# Minibinder design against a clostridial iron-only hydrogenase system regulator

The surface covered by the binder consisted mostly of β-strands, bordered by loops and a short stretch of helix, with nonpolar side chains lying among polar and charged ones. It belonged to the iron-only hydrogenase system regulator from Clostridia, possibly as one domain of that protein. All structures and binding effects described here were computed, and none was measured in a laboratory.

Target sequence: MNIYVMGISVEKRSEFGPKVQEILTRHGDRIIARFGIHDAENGSGLITLNVRGEEKFMEELAEELSAIPTVTVKYMSLK

Starting 79-residue binder: SNLSEDELLEIMQEMVDAVVNPGDSETDILMEQMAALVEALTYEELKEFYDALAELLRERGFKATVEQKAGSPSQDVDQ

This is the structural model for those sequences.
């Protein structure tokens, strides 16, 4: 198991944020830390995660999140 | 714990600046800084950093949230 940093940007937070939260809740056992920032003036949100997992899991998580309109996901492994 | 307190404050200010004055590279800047922090800090030091960052953003009128599985027993960091 490795540690990853994942960044999630949501441009229409009120519309698509709840789906992002649902996905993250389903994988909550792997999420070590979650930091959310809401920019109410632009209707956007940014979520940064520390995730414990494997590359295949990270690829699948990123694919699932990126399927949501206006959501951009990036991640990087640390080891 | 390879970063000095001054270096951590500089990183924190760069992250605050990226959020307050967002550009096309906001997500990339935050991801690069988060990766550097995860590589340099223990789990407990990361928590302290994220708590301080959230406080600074709240002082500037942003809504910031921190959720963490603090004290995970999977590593020695939690004694």
């Amino acid at each position: 198991m490795n540690i990853y940093v994942m960044g999630i940007s949501v441009e229409k937070r009120s519309e698509f944020g709840p789906k992002v939260q649902e996905i993250l809740t389903r994988h909550g056992d792997r999420i070590i830390a979650r930091f959310g920032i809401h920019d109410a003036e632009n209707g956007s949100g940014l979520i940064t995660l520390n995730v414990r997992g494997e590359e295949k899991f990270m690829e699948e998580l990123a694919e699932e999140l990126s399927a949501i309109p206006t959501v951009t996901v990036k991640y990087m492994s640390l080891k | 714990s390879n970063l000095s307190e001054d270096e951590l404050l500089e990183i924190m200010q760069e992250m605050v600046d990226a959020v307050v004055n967002p550009g096309d590279s906001e997500t990339d800047i935050l991801m690069e800084q988060m990766a550097a922090l995860v590589e340099a800090l223990t789990y407990e030091e990361l928590k302290e950093f994220y708590d301080a960052l959230a406080e600074l953003l709240r002082e500037r009128g942003f809504k910031a949230t921190v959720e963490q599985k603090a004290g995970s027993p999977s590593q020695d960091v939690d004694q």

Each variant was built on the best design so far, called the template, and compared with it. Mutations always refer to the binder.

## 1. M34L + E67D

This pair was predicted to destabilize the complex. It placed a branched side chain in helix 2 and a shorter acid in the strand. Neither the starting design nor the variant had a reliable placement on the target, so contacts offered no explanation.

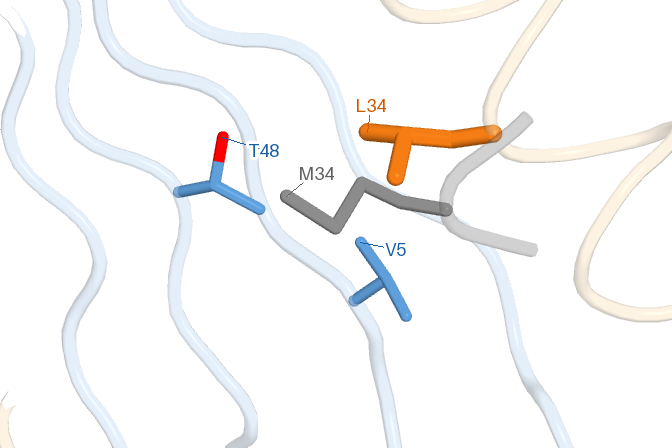
M34L near target V5 and T48, with the old side chain gray, the new one orange and target residues blue. In every panel, a dashed line is a polar contact in that particular model; the text goes by what most predictions agree on, which may be fewer bonds.

## 2. L57A + A64L

Shrinking a helix 3 side chain while enlarging one in the following loop was predicted to destabilize the complex. The binding mode remained uncertain, and both mutations were dropped.

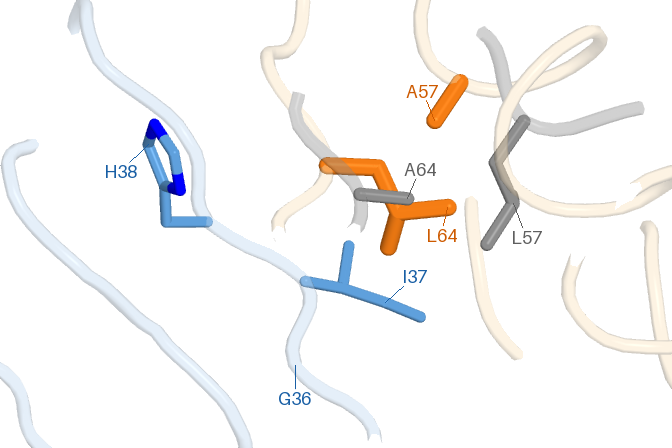
L57A + A64L with target G36, I37 and H38.

## 3. V66I + S72P

Predicted stability was essentially unchanged by V66I + S72P. A slightly larger strand residue and a stiffer loop still gave no dependable pose, and the template stayed.

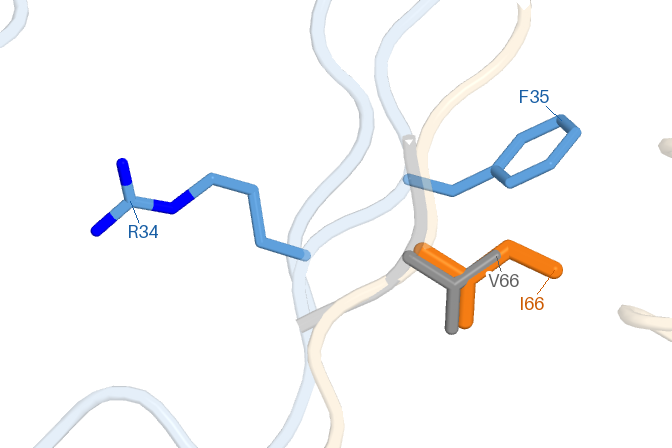
V66I beside target R34 and F35.

## 4. V16I + M34L + V66P + K69A

Together, these mutations were predicted to destabilize the complex. Proline removed a backbone NH from the strand and alanine removed a loop charge, but without a trustworthy pose no cause could be assigned.

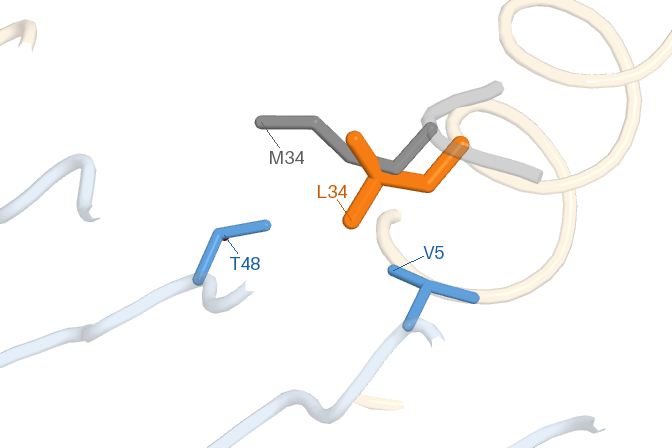
M34L beside target V5 and T48.

## 5. V19T + A64N

The prediction for V19T + A64N was a less stable complex. Helix 1 and the loop before the strand each gained a polar group, yet the binder's position stayed unresolved and the starting design remained the template.

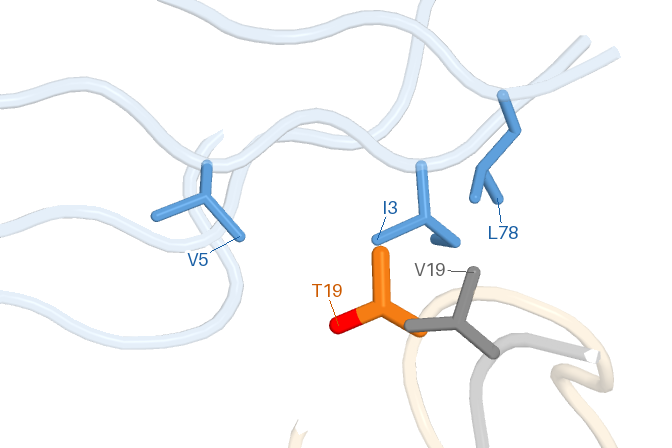
V19T with target I3, V5 and L78, the old binder superimposed on the new pose.

## 6. V16I + D28E + K63E + D76V

This combination was predicted to stabilize the complex greatly and became the template. A well-defined pose appeared for the first time. In helix 2, binder E28 formed a salt bridge with target K74, perhaps helped by glutamate's longer reach. Binder loop residue E63 lay against target H38 and hydrogen-bonded to it, including backbone to backbone. Binder I16 and V76 made no consistent target contact. No single mutation could be credited.

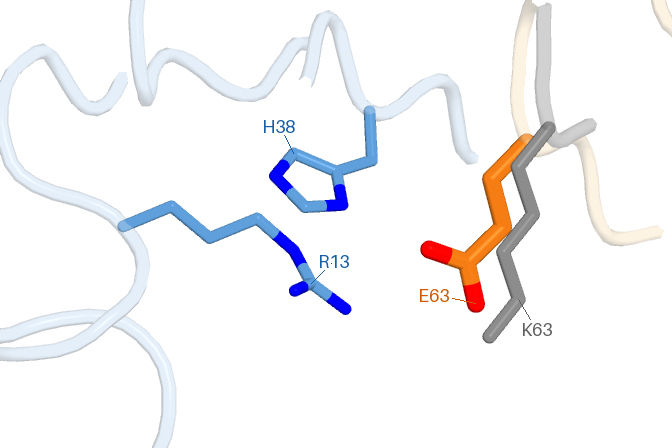
K63E with target R13 and H38.

## 7. E26R + M34L

These helix 2 mutations were predicted to destabilize the complex. Binder E26 had touched target L46, whereas arginine found no lasting partner. Binder M34 had reached target V5, T48, L49 and N50, while leucine kept only V5 and T48, suggesting that the longer, flexible methionine fitted better. Binder V38 also lost target N50, and binder K69 lost target D29. New helix 1 contacts with target F35, D39 and S44 evidently did not compensate.

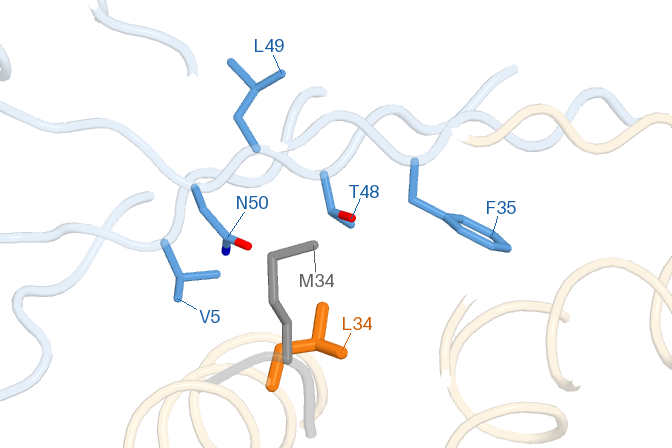
M34L among target V5, F35, T48, L49 and N50.

## 8. Q33R + M34L + V38I + D51E

A large destabilization was predicted for this set, and the pose became unreliable. Binder Q33 and D51 had made no regular target contact, while M34 had rested on the target's strands and V38 against target N50 and L78. Reshaping those two helix 2 side chains was a plausible, unproven cause.

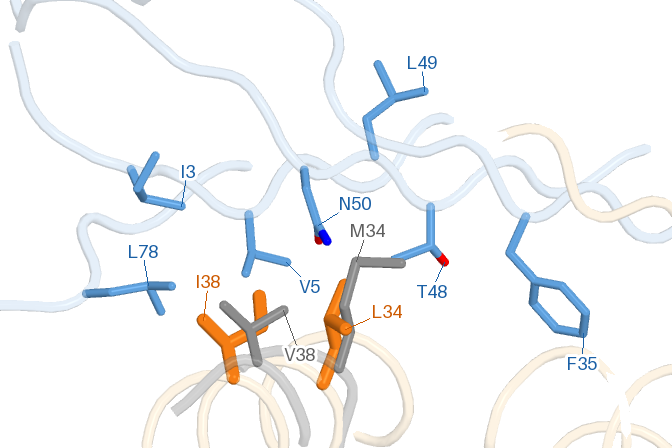
M34L + V38I with target I3, V5, F35, T48, L49, N50 and L78.

## 9. V38Q + V66P

V38Q + V66P was predicted to destabilize the complex severely, leaving no credible pose. Binder V38 had contacted target N50 and L78, and binder V66 had leaned on target F35. Proline generally fits strands poorly, but this variant alone could not separate the mutations.

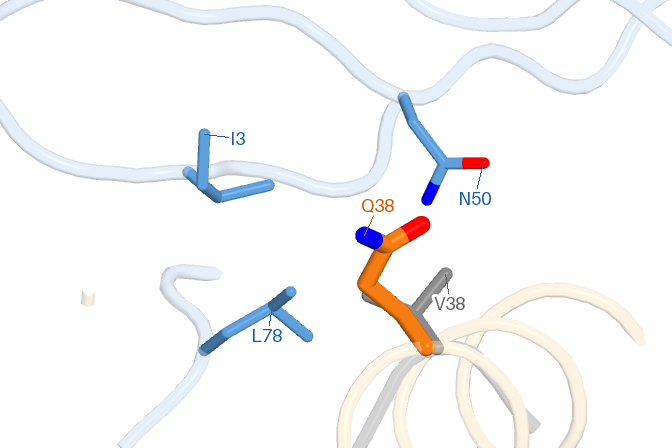
V38Q near target I3, N50 and L78.

## 10. V20K + V38Q

The pair was predicted to stabilize the complex and was carried forward. In helix 1, binder V20 had lacked a regular partner, whereas lysine formed a salt bridge with target D39. Binder Q38 kept the contact with target L78 and hydrogen-bonded to target N50, which valine's side chain could not do.

Binder M15 gained target F35 and I37, and binder V19 gained target D39. Meanwhile binder E28 lost its salt bridge, and binder M31 lost target Y75 and M76. Glutamine's acceptance here pointed toward V66P as the liability in variant 9.

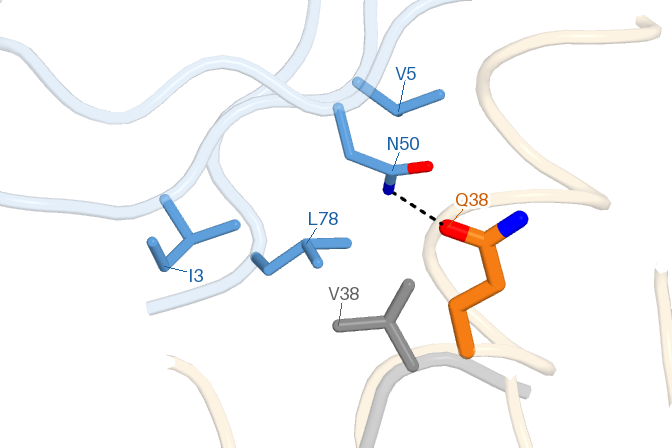
V38Q with target I3, V5, N50 and L78.

## 11. M31I + A64S

Stabilization was predicted for M31I + A64S, which became the template. In helix 2, binder I31 retained methionine's contacts with target V5, M6 and G7, exchanging T48 and K74 for Y75. A compact, branched side chain may have suited the shallow surface around that glycine. Binder A64 had only grazed target F35, G36 and I37, while serine settled against F35.

Binder V19 gained target H38, although binder F62 lost target I37 and D39, and binder E63 lost its backbone bond to H38. Each mutation's share remained unknown.

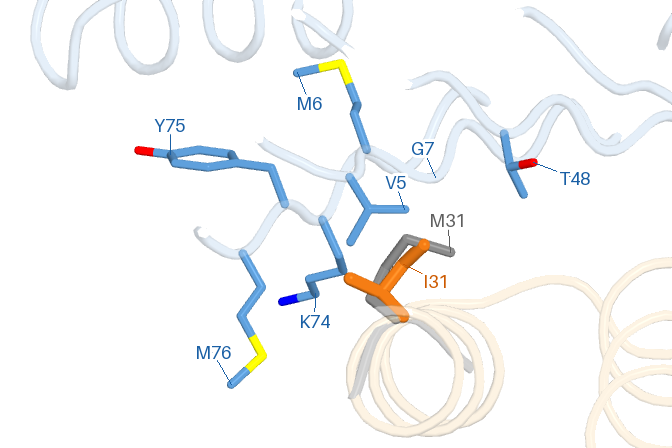
M31I among target V5, M6, G7, T48, K74, Y75 and M76.

## 12. V19A + L46F

These mutations were predicted to destabilize the complex sharply, and the pose was no longer dependable. Binder V19 had nestled among target I37, H38, D39, S44, G45 and L46, with a backbone hydrogen bond to S44. Alanine probably underfilled that site. In helix 3, the binder's own L46 had touched target N50, where phenylalanine may have been too bulky.

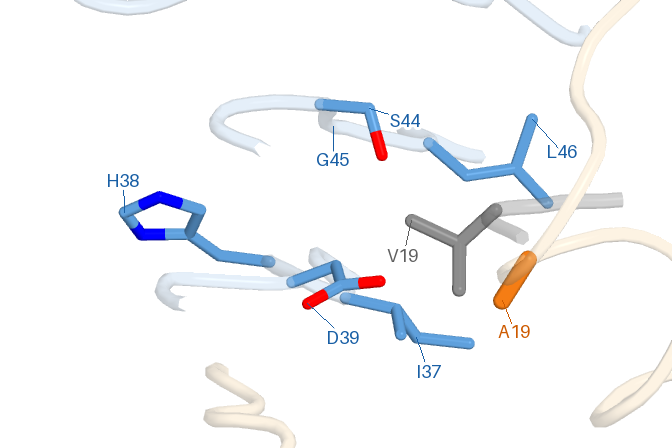
V19A among target I37, H38, D39, S44, G45 and L46.

## 13. S64A + V66P

Restoring alanine at 64 alongside proline at 66 was predicted to destabilize the complex. Both positions still touched target F35, so the contacts did not explain the result. Loss of the serine hydroxyl or strain in the strand could have contributed.

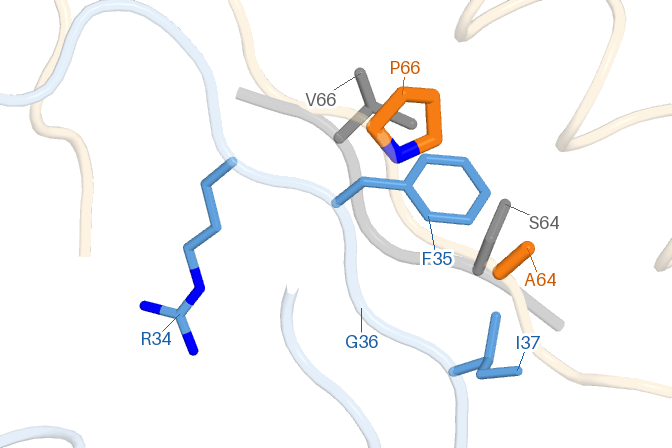
S64A + V66P with target R34, F35, G36 and I37.

## 14. Q68F + K69A

No appreciable change in stability was predicted, and the template was kept. Binder F68 contacted target A33 as glutamine had. Binder K69 had hydrogen-bonded to the backbone of target G28 and D29 and touched I31. Alanine lost these interactions but kept the backbone pairing with target I32 and rested against it. Either the lysine side chain mattered little or the changes offset each other.

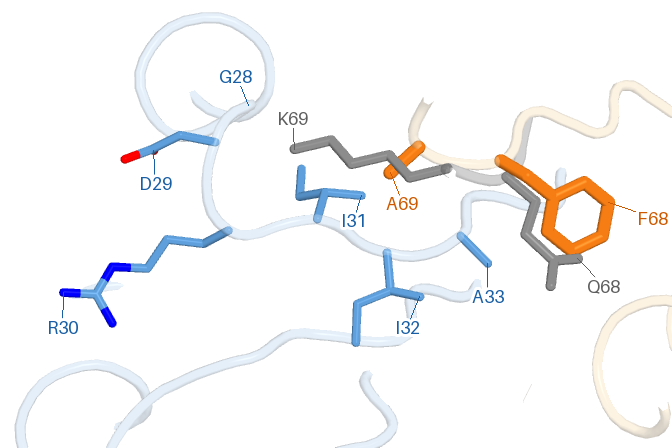
Q68F + K69A with target G28, D29, R30, I31, I32 and A33.

## 15. M12Y + V66P

A much less stable complex was predicted for M12Y + V66P, and the pose shifted. Binder position 12, in helix 1, had no persistent target contact before or after. Binder positions 64 and 66 both left target F35. Backbone hydrogen bonds from binder E67 to target R34 and from binder K20 to target N42 also disappeared. Proline may have disturbed the strand pairing, though tyrosine could also have driven the shift.

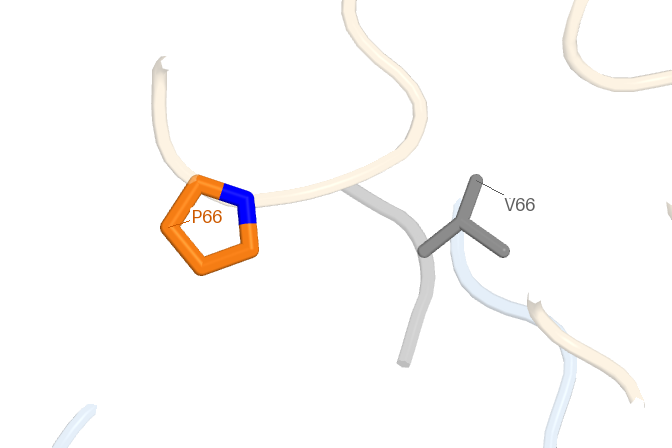
V66P, with the old binder superimposed on the new pose and no target residue close enough to draw.

## 16. M15I + E28H + E32V + E63F

This set was predicted to destabilize the complex strongly, with no reliable pose remaining. Binder M15 had spanned target F35, I37 and L46. Binder E28 had lain against target K74 and E32 against target M76, while E63 only brushed target G36 through H38. Shortening the methionine, removing three negative charges or placing β-branched residues in helices could each have been costly.

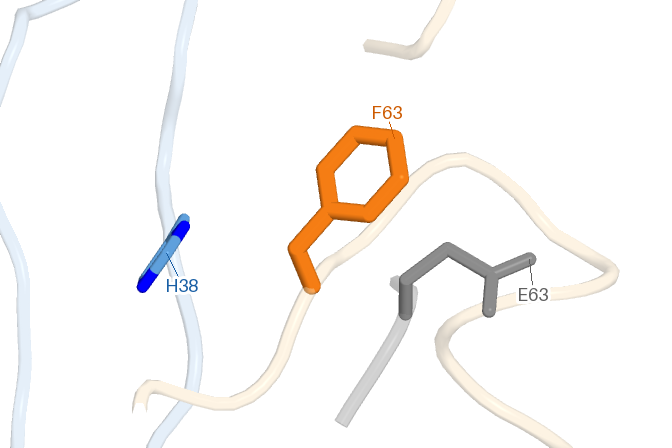
E63F beside target H38.

## 17. M12Y + K69A

M12Y + K69A was predicted to destabilize the complex greatly. Binder A69 made the same contacts with target I32 as in variant 14, where predicted stability held, and binder Y12 again had no stable target partner. Suspicion therefore fell on the tyrosine, shared with variant 15. Contacts did not explain the loss, but the ring may have disturbed the binder's own packing.

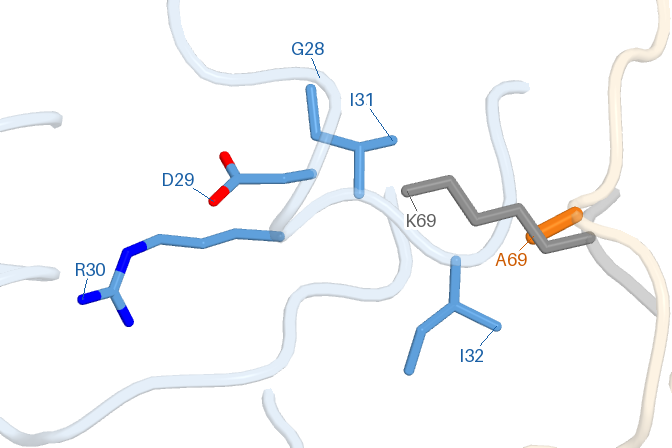
K69A with target G28, D29, R30, I31 and I32.

## The final design and what the target wants

Variant 11 was best overall, carrying V16I + V20K + D28E + M31I + V38Q + K63E + A64S + D76V. It had a confidently modelled interface and was predicted to form a far more stable complex than the starting design.

Final binder sequence: SNLSEDELLEIMQEMIDAVKNPGDSETEILIEQMAALQEALTYEELKEFYDALAELLRERGFESTVEQKAGSPSQVVDQ

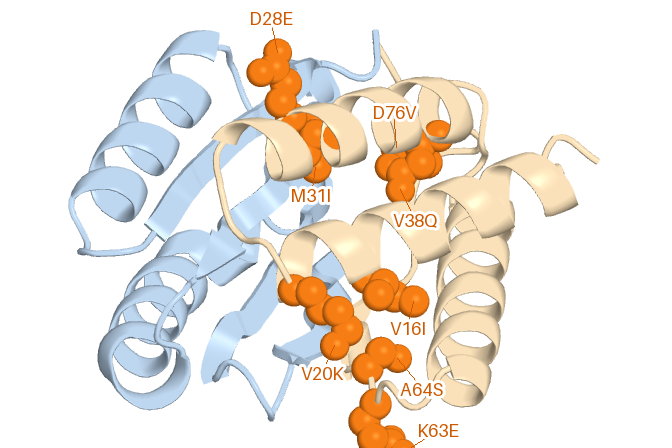
The final complex, with the target pale blue, the binder pale orange and side chains that differ from the start as orange spheres.

The predictions favored nonpolar cover over the target's strands. Binder M15, Y50, L53, L57 and V66 gathered around target F35, and V19 occupied the site between target I37 and L46. Binder I31 and M34 covered target V5, with a branched side chain preferred at 31 and a long, flexible one at 34. Binder T65, E67 and K69 paired through their backbones with target G36, R34 and I32, calling for an intact strand.

Polar groups were favored where they met partners: lysine at binder 20 for target D39, glutamine at 38 for target N50, and the original tyrosines at 43 and 50 for target R52 and N50. The small serine at binder 64 and glutamates at 28 and 63 came with favored variants, although the glutamates' early polar bonds did not all persist.

The predictions argued against proline at binder 66, leucine at 34 and tyrosine at 12, which appeared repeatedly and only in destabilizing variants, and more tentatively against shrinking V19 or enlarging binder L46. Since no mutation was tested alone, these preferences remained inferences.